The binder covers a mostly helical face of its target, a DUF4332 domain-containing protein from Actinomycetes. There, an isoleucine and a methionine lie among charged and polar side chains. The binder is a 70-residue minibinder that meets this surface with its second and third helices.

Target sequence: MSNVDAAVSRSCEMAHVENDLARIKGIGPKHAEVLKSIGVDSVKELRHRNAEKLKEMIETRHGKVIGLSVAECEDWISQAKALDS

Starting binder: PSEIVRMLVPKVMRIIERRGGPSEREIYYIVRREVREELRRRGLGDDEELFYEILDDVYLEIIKILRERS

This is the structural model for those sequences.
Amino acid sequence: MSNVDAAVSRSCEMAHVENDLARIKGIGPKHAEVLKSIGVDSVKELRHRNAEKLKEMIETRHGKVIGLSVAECEDWISQAKALDS
Amino acid sequence: PSEIVRMLVPKVMRIIERRGGPSEREIYYIVRREVREELRRRGLGDDEELFYEILDDVYLEIIKILRERS
């Protein structure tokens, strides 16, 4: 058992834990950071939110975010519900 | 529900002011705690849909107030 194998295995495990929102198509690293800043740090949290309010919370805290729309938020929430259903 | 929001917003604002500038995440968790506790006091603690509705409404009002004052 080599140190390289252990490091690769550990990195894979951490990537899965740290990338929960990455399971949502359209959520990139910047979107994930923004969502976490308003308390949405997992698919489980995301699926409970309202698209219009989610967009407004983000824009109130961070201003206009490129690519952010109610339709995009609705798509994210629909994906979250499908993943955890 | 809107009466719960109207009651909680000033209560949460007082808590935030006492803490002296909590982070965005800390503000969210303060709101989450206060909404959860208030619904439990009213016998509504098992209604998760209501919880998230009130949580979003209170949090949105709080961040609007903070944005306007900053």

Every structure and binding outcome here is a computer prediction, with no laboratory measurement behind it. Each round makes its swaps in the parent sequence, the best binder so far.

## Round 1: Arg25 and Asp57

Problem: In helix 2, binder Arg25 forms a salt bridge with target Asp41 and hydrogen-bonds to the backbone of target Lys36. In helix 3, binder Asp57 pairs with target Lys53. What is the expected effect of p.Arg25Gln with p.Asp57Gln?

Solution: Probably much weaker binding, so the parent stays. The variant cannot be placed reliably on the target. Neutral glutamines cannot form salt bridges, which may explain the loss, but neither swap can be blamed individually.

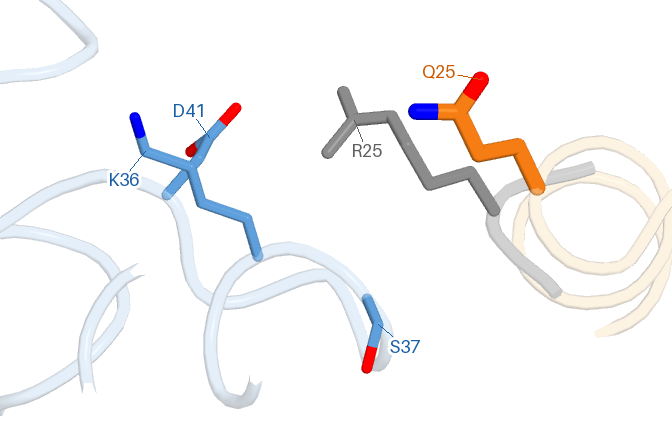
The p.Arg25Gln swap near target Lys36, Ser37 and Asp41, with the old side chain gray, the new one orange and target residues blue. Dashes in these pictures mark polar contacts in a single prediction; the text counts only contacts that most of the models share.

## Round 2: Tyr52

Problem: Binder Tyr52, in helix 3, hydrogen-bonds to target Glu45 and rests against Glu45, His48 and Arg49. Which should bind more strongly, p.Tyr52Arg or the parent?

Solution: The parent, by a wide predicted margin, and it stays. No dependable complex emerges. Arginine likely misses the ring's broad packing surface and brings positive charge close to target Arg49.

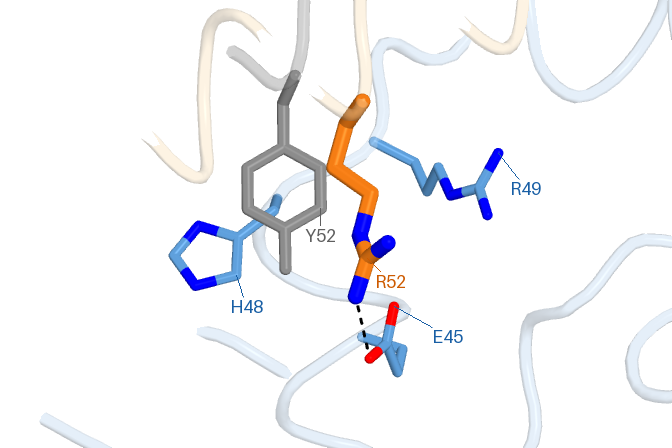
The p.Tyr52Arg swap beside target Glu45, His48 and Arg49.

## Round 3: Arg32 and Glu53

Problem: Binder Arg32, in helix 2, forms a salt bridge with target Glu45, while binder Glu53, in helix 3, only grazes target Lys53. Might p.Arg32Thr with p.Glu53Gln bind more poorly?

Solution: Yes, poorer binding is expected, and both are dropped. Thr32 makes no lasting contact and Gln53 remains marginal, though binder Glu48 now meets target His48. The missing salt bridge is a plausible cause, but the swaps are not tested separately.

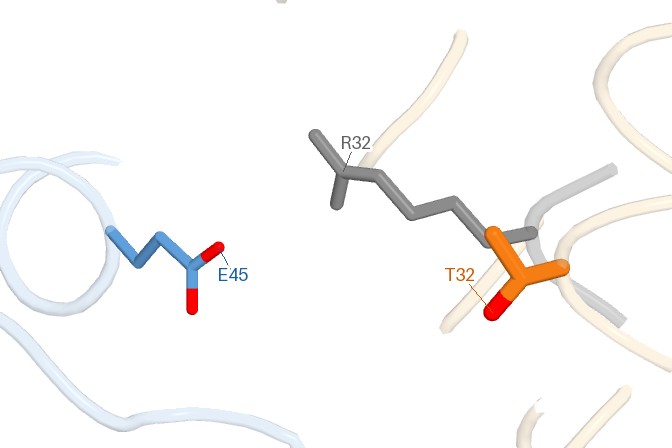
The p.Arg32Thr swap with target Glu45.

## Round 4: Arg67

Problem: Near the end of helix 3, binder Arg67 lies against target Thr60 and hydrogen-bonds to its backbone. Is binding lost with p.Arg67Tyr?

Solution: No, predicted binding is about preserved, though without a gain the parent stays. Tyr67 leans on target Arg61, while binder Tyr28 loses touch with target Ile38, and binder Ile63 with Arg61. The new packing may offset these losses.

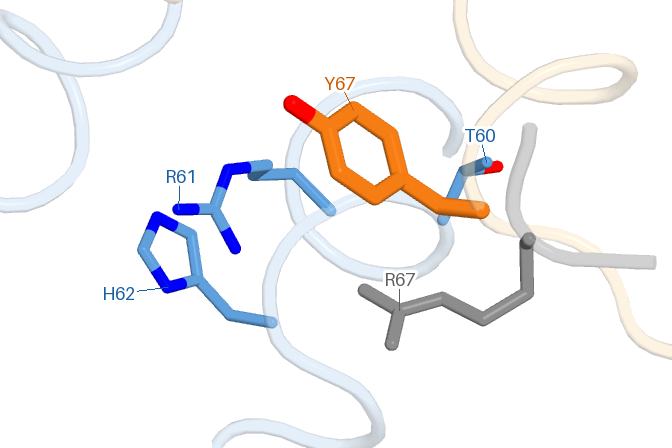
The p.Arg67Tyr swap near target Thr60, Arg61 and His62.

## Round 5: Asp56

Problem: Binder Asp56, in helix 3, pairs with target Arg49 and touches target Met57. What outcome is expected from p.Asp56Lys?

Solution: Probably greatly diminished binding, so the swap is discarded. The binder finds no convincing position. Reversing the charge presumably turns attraction into repulsion near target Arg49 and Lys53.

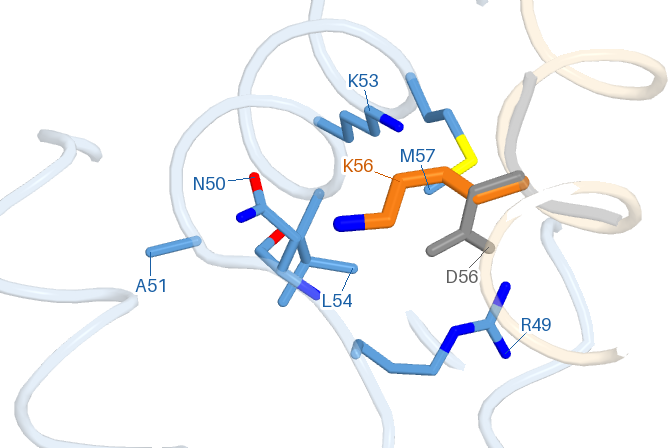
The p.Asp56Lys variant laid onto the parent's pose, near target Arg49, Lys53 and Met57.

## Round 6: Tyr28 and Ile63

Problem: Binder Tyr28, in helix 2, covers target Ile38 and Gly39 and hydrogen-bonds to Arg49. Binder Ile63, in helix 3, sits against target Met57, Thr60 and Arg61. How does p.Tyr28Asn with p.Ile63Leu rank against the parent?

Solution: The variant is predicted to be far stronger and becomes the parent sequence. Asn28 only brushes Ile38 and Gly39, and Leu63 keeps isoleucine's partners, so the contacts do not explain the gain. Less bulk at 28 or leucine's greater ease in a helix could help, but the credit belongs to the pair.

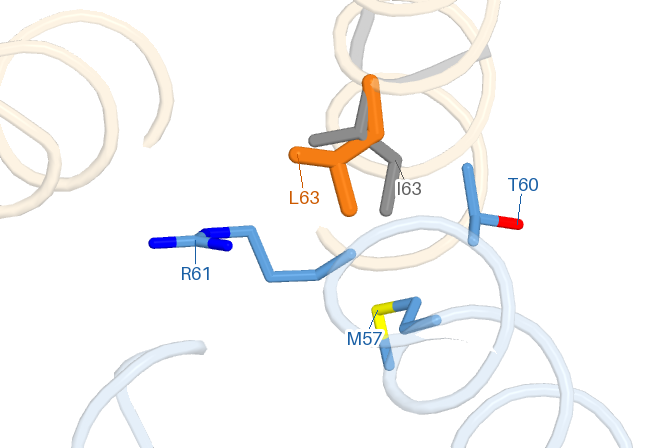
The p.Ile63Leu swap against target Met57, Thr60 and Arg61.

## Round 7: Leu60

Problem: Binder Leu60, in helix 3, nestles against target Glu56 and Met57. Might p.Leu60Lys be expected to bind more poorly?

Solution: Yes, much poorer binding is expected, and leucine stays. No trustworthy arrangement is found. Although lysine could in principle pair with target Glu56, this spot probably needs nonpolar cover for the methionine.

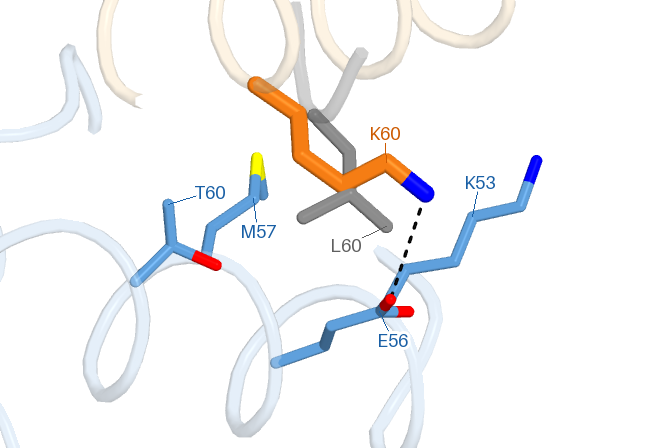
The p.Leu60Lys swap among target Lys53, Glu56, Met57 and Thr60.

## Round 8: Arg67

Problem: In the current parent, binder Arg67 makes only glancing contact with target Thr60. Is binding lost with p.Arg67Ala?

Solution: Yes, predicted binding declines, so arginine stays. Ala67 skims Thr60 too, leaving the drop unexplained by contacts. Since tyrosine was tolerated earlier, a large side chain may be useful here.

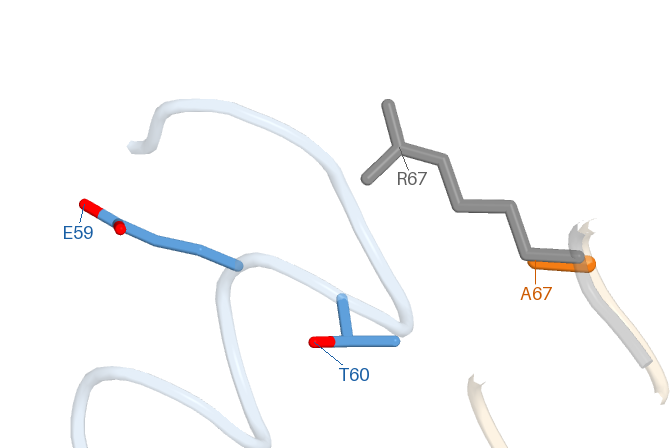
The p.Arg67Ala swap near target Glu59 and Thr60.

## Round 9: Glu24

Problem: Binder Glu24, early in helix 2, forms a salt bridge with target Arg61. What is the expected result of p.Glu24Asn?

Solution: Probably unchanged binding, and the parent is retained. Asn24 lies against Arg61 and hydrogen-bonds to it and to the backbone of target Ser37. These bonds seem to make up for the lost charge pair.

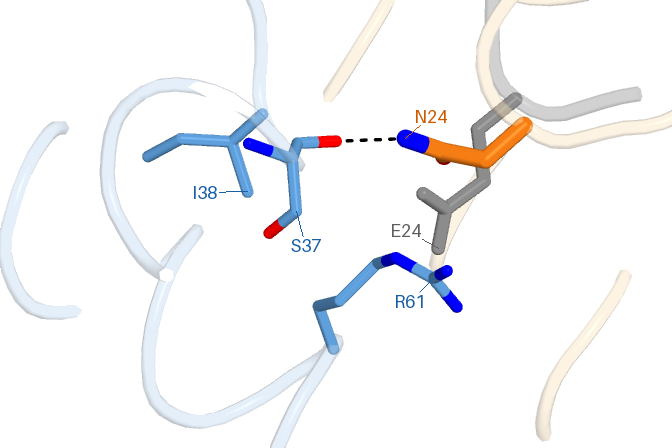
The p.Glu24Asn swap near target Ser37, Ile38 and Arg61.

## Round 10: Tyr59

Problem: Binder Tyr59, in helix 3, presses on target Ile38 and Met57. Which should bind more strongly, p.Tyr59Thr or the parent?

Solution: The variant appears stronger in the prediction and becomes the parent. Thr59 touches just Met57, but binder Glu24 now reaches target Ser37, and binder Asn28 settles against target Ile38. Removing the ring may let helix 2 sit more snugly.

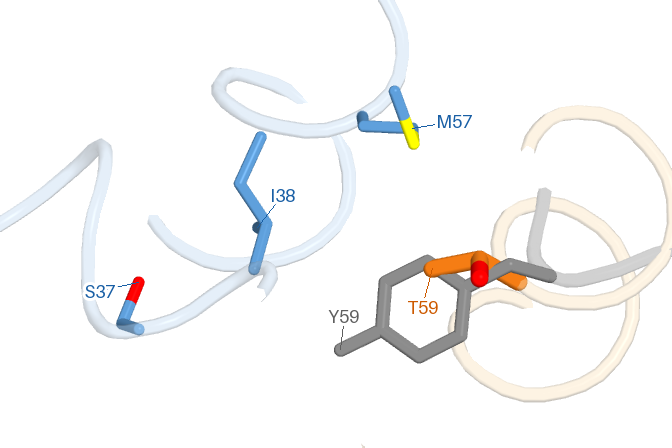
The p.Tyr59Thr swap beside target Ser37, Ile38 and Met57.

## Round 11: Arg32 and Arg67

Problem: Binder Arg32 pairs with target Glu45 but also lies near the like-charged target Arg49. Binder Arg67 grazes target Thr60. Might p.Arg32Tyr with p.Arg67Thr bind more poorly?

Solution: Yes, weaker binding is expected, and neither is kept. Tyr32 rests on Glu45 and hydrogen-bonds to it, while Thr67 skims target Thr60 and Arg61. Losing the salt bridge, shortening residue 67, or both could be responsible.

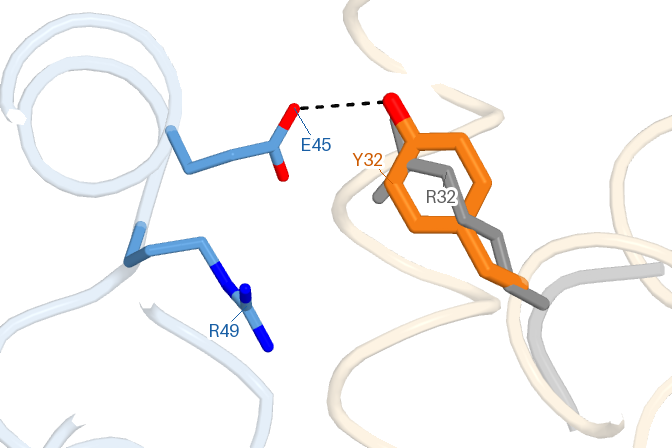
The p.Arg32Tyr swap with target Glu45 and Arg49.

## Round 12: Leu60

Problem: Binder Leu60 still lies against target Glu56 and Met57. Is binding lost with p.Leu60Ala?

Solution: Yes, modelled binding falls, and the parent stays. Ala60 hardly reaches target Lys53, Glu56 or Met57. Binder Asp56 leaves Met57 and hydrogen-bonds to the backbone of target Asn50, while binder Leu55 and Arg67 settle on target Arg49 and Thr60, respectively. These shifts apparently cannot replace leucine's nonpolar bulk.

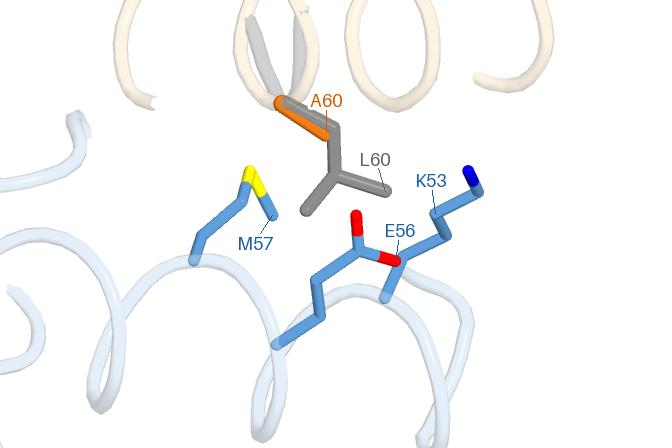
The p.Leu60Ala swap near target Lys53, Glu56 and Met57, with the old binder laid onto the new pose.

## Round 13: Leu63

Problem: Binder Leu63 fits against target Met57, Thr60 and Arg61. What outcome is expected from p.Leu63Gln?

Solution: Probably diminished binding, so leucine remains. Gln63 retains only Arg61, although binder Leu60 now touches target Thr60 and binder Arg67 hydrogen-bonds to that threonine's backbone. A polar amide is likely a poor partner for Met57.

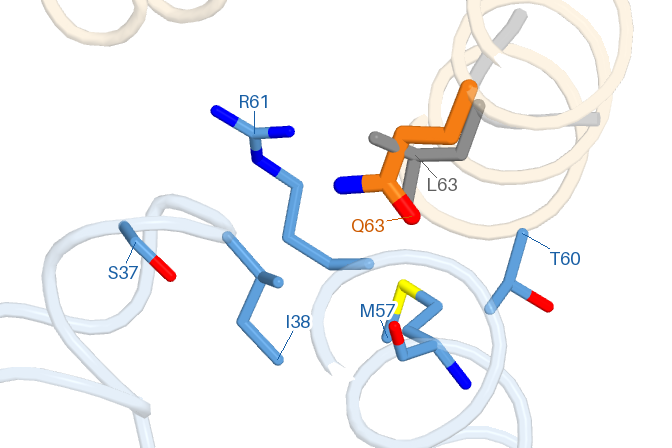
The p.Leu63Gln swap near target Met57, Thr60 and Arg61.

## Round 14: Thr59 and Leu60

Problem: Binder Thr59 and Leu60 both touch target Met57, and Leu60 also meets target Glu56. How does p.Thr59Trp with p.Leu60Tyr rank against the parent?

Solution: The parent is predicted to bind far more strongly and is kept. The variant has no reliable docked structure. Adjacent large rings may crowd Met57, though either swap alone might be the cause.

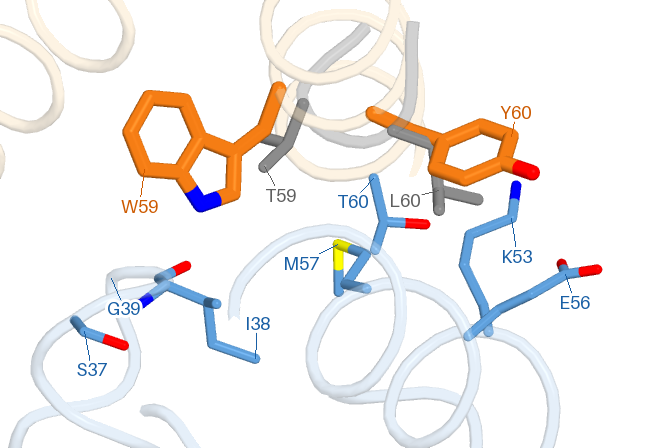
The p.Thr59Trp and p.Leu60Tyr swaps near target Ile38, Glu56, Met57 and Thr60.

## Round 15: Glu24

Problem: Binder Glu24 now rests against target Ser37 and Arg61, keeping its salt bridge to the arginine. Might p.Glu24Asp bind more poorly?

Solution: No, it should bind better according to the prediction, and it becomes the parent. Asp24 keeps the Ser37 contact and the salt bridge, so no new partner explains the gain. A shorter, less flexible side chain may hold the charge in place more cheaply, combining asparagine's size with glutamate's charge.

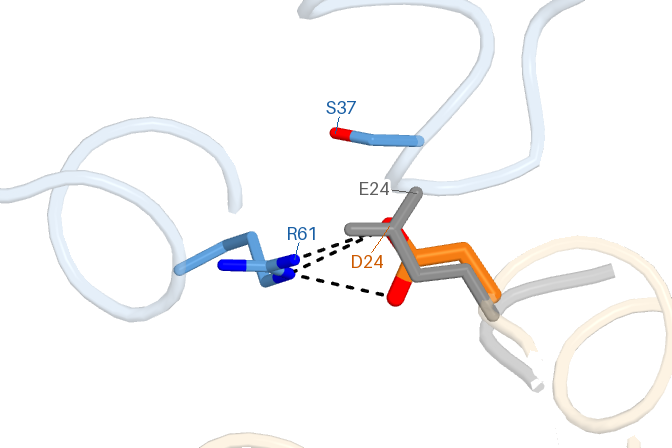
The p.Glu24Asp swap with target Ser37 and Arg61.

## Round 16: Asp56

Problem: Binder Asp56 pairs with target Arg49 and lies against target Lys53 and Met57. Is binding lost with p.Asp56Glu?

Solution: No, it is expected to hold about level, and aspartate stays. The new glutamate gives up the salt bridge but rests against Arg49, Lys53 and Met57 and hydrogen-bonds to the backbone of target Asn50. Given the lysine result, a compatible charge may matter more than that particular pairing.

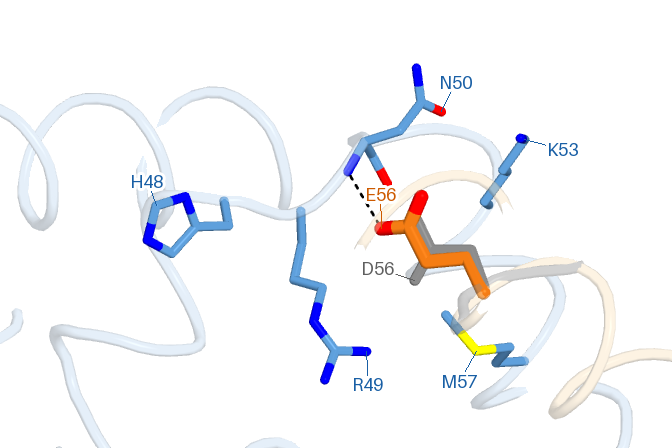
The p.Asp56Glu swap near target Arg49, Asn50, Lys53 and Met57, with the old binder laid onto the new pose.

## Round 17: Leu63

Problem: Binder Leu63 still spans target Met57, Thr60 and Arg61. What is the expected effect of p.Leu63Trp?

Solution: Probably weaker binding, so the parent stands. Trp63 contacts only Arg61, while binder Leu60 picks up target Thr60. Like glutamine, tryptophan loses Met57, suggesting that the site needs a fitting shape as well as nonpolar character.

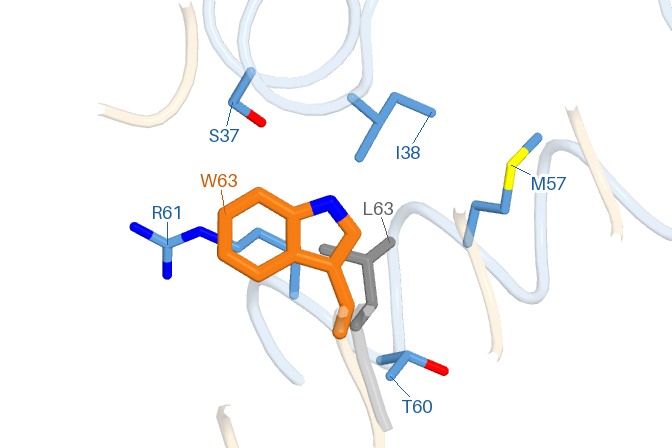
The p.Leu63Trp swap near target Met57, Thr60 and Arg61.

## The resulting binder

The best design carries p.Glu24Asp, p.Tyr28Asn, p.Tyr59Thr and p.Ile63Leu. It is predicted to bind far better than the starting binder, with a confidently modelled interface.

Final binder: PSEIVRMLVPKVMRIIERRGGPSDREINYIVRREVREELRRRGLGDDEELFYEILDDVTLEILKILRERS

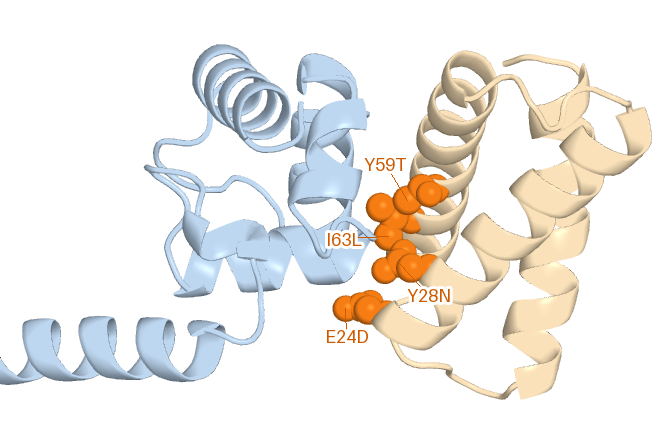
The final complex, with the target pale blue, the binder pale orange and side chains that differ from the start as orange spheres.

## What this target wants

The predictions favor modestly sized side chains around target Met57: leucine at binder positions 60 and 63, and threonine over tyrosine at 59. Asparagine at binder 28, tested only alongside Leu63, ends up against target Ile38 and Gly39 and hydrogen-bonded to the Ser37 backbone. A ring is favored at binder 52, where tyrosine spans target Glu45, His48 and Arg49.

Around this core, they favor complementary charges: aspartate at binder 24 for target Arg61, and either acidic residue at binder 56 near target Arg49. Binder Arg32 and Asp57 pair with target Glu45 and Lys53, respectively, although both were changed only alongside other swaps.

The predictions argue against arginine at binder 52, lysine at 56 or 60, alanine at 60 or 67, glutamine or tryptophan at 63, and large rings at 59 and 60 together.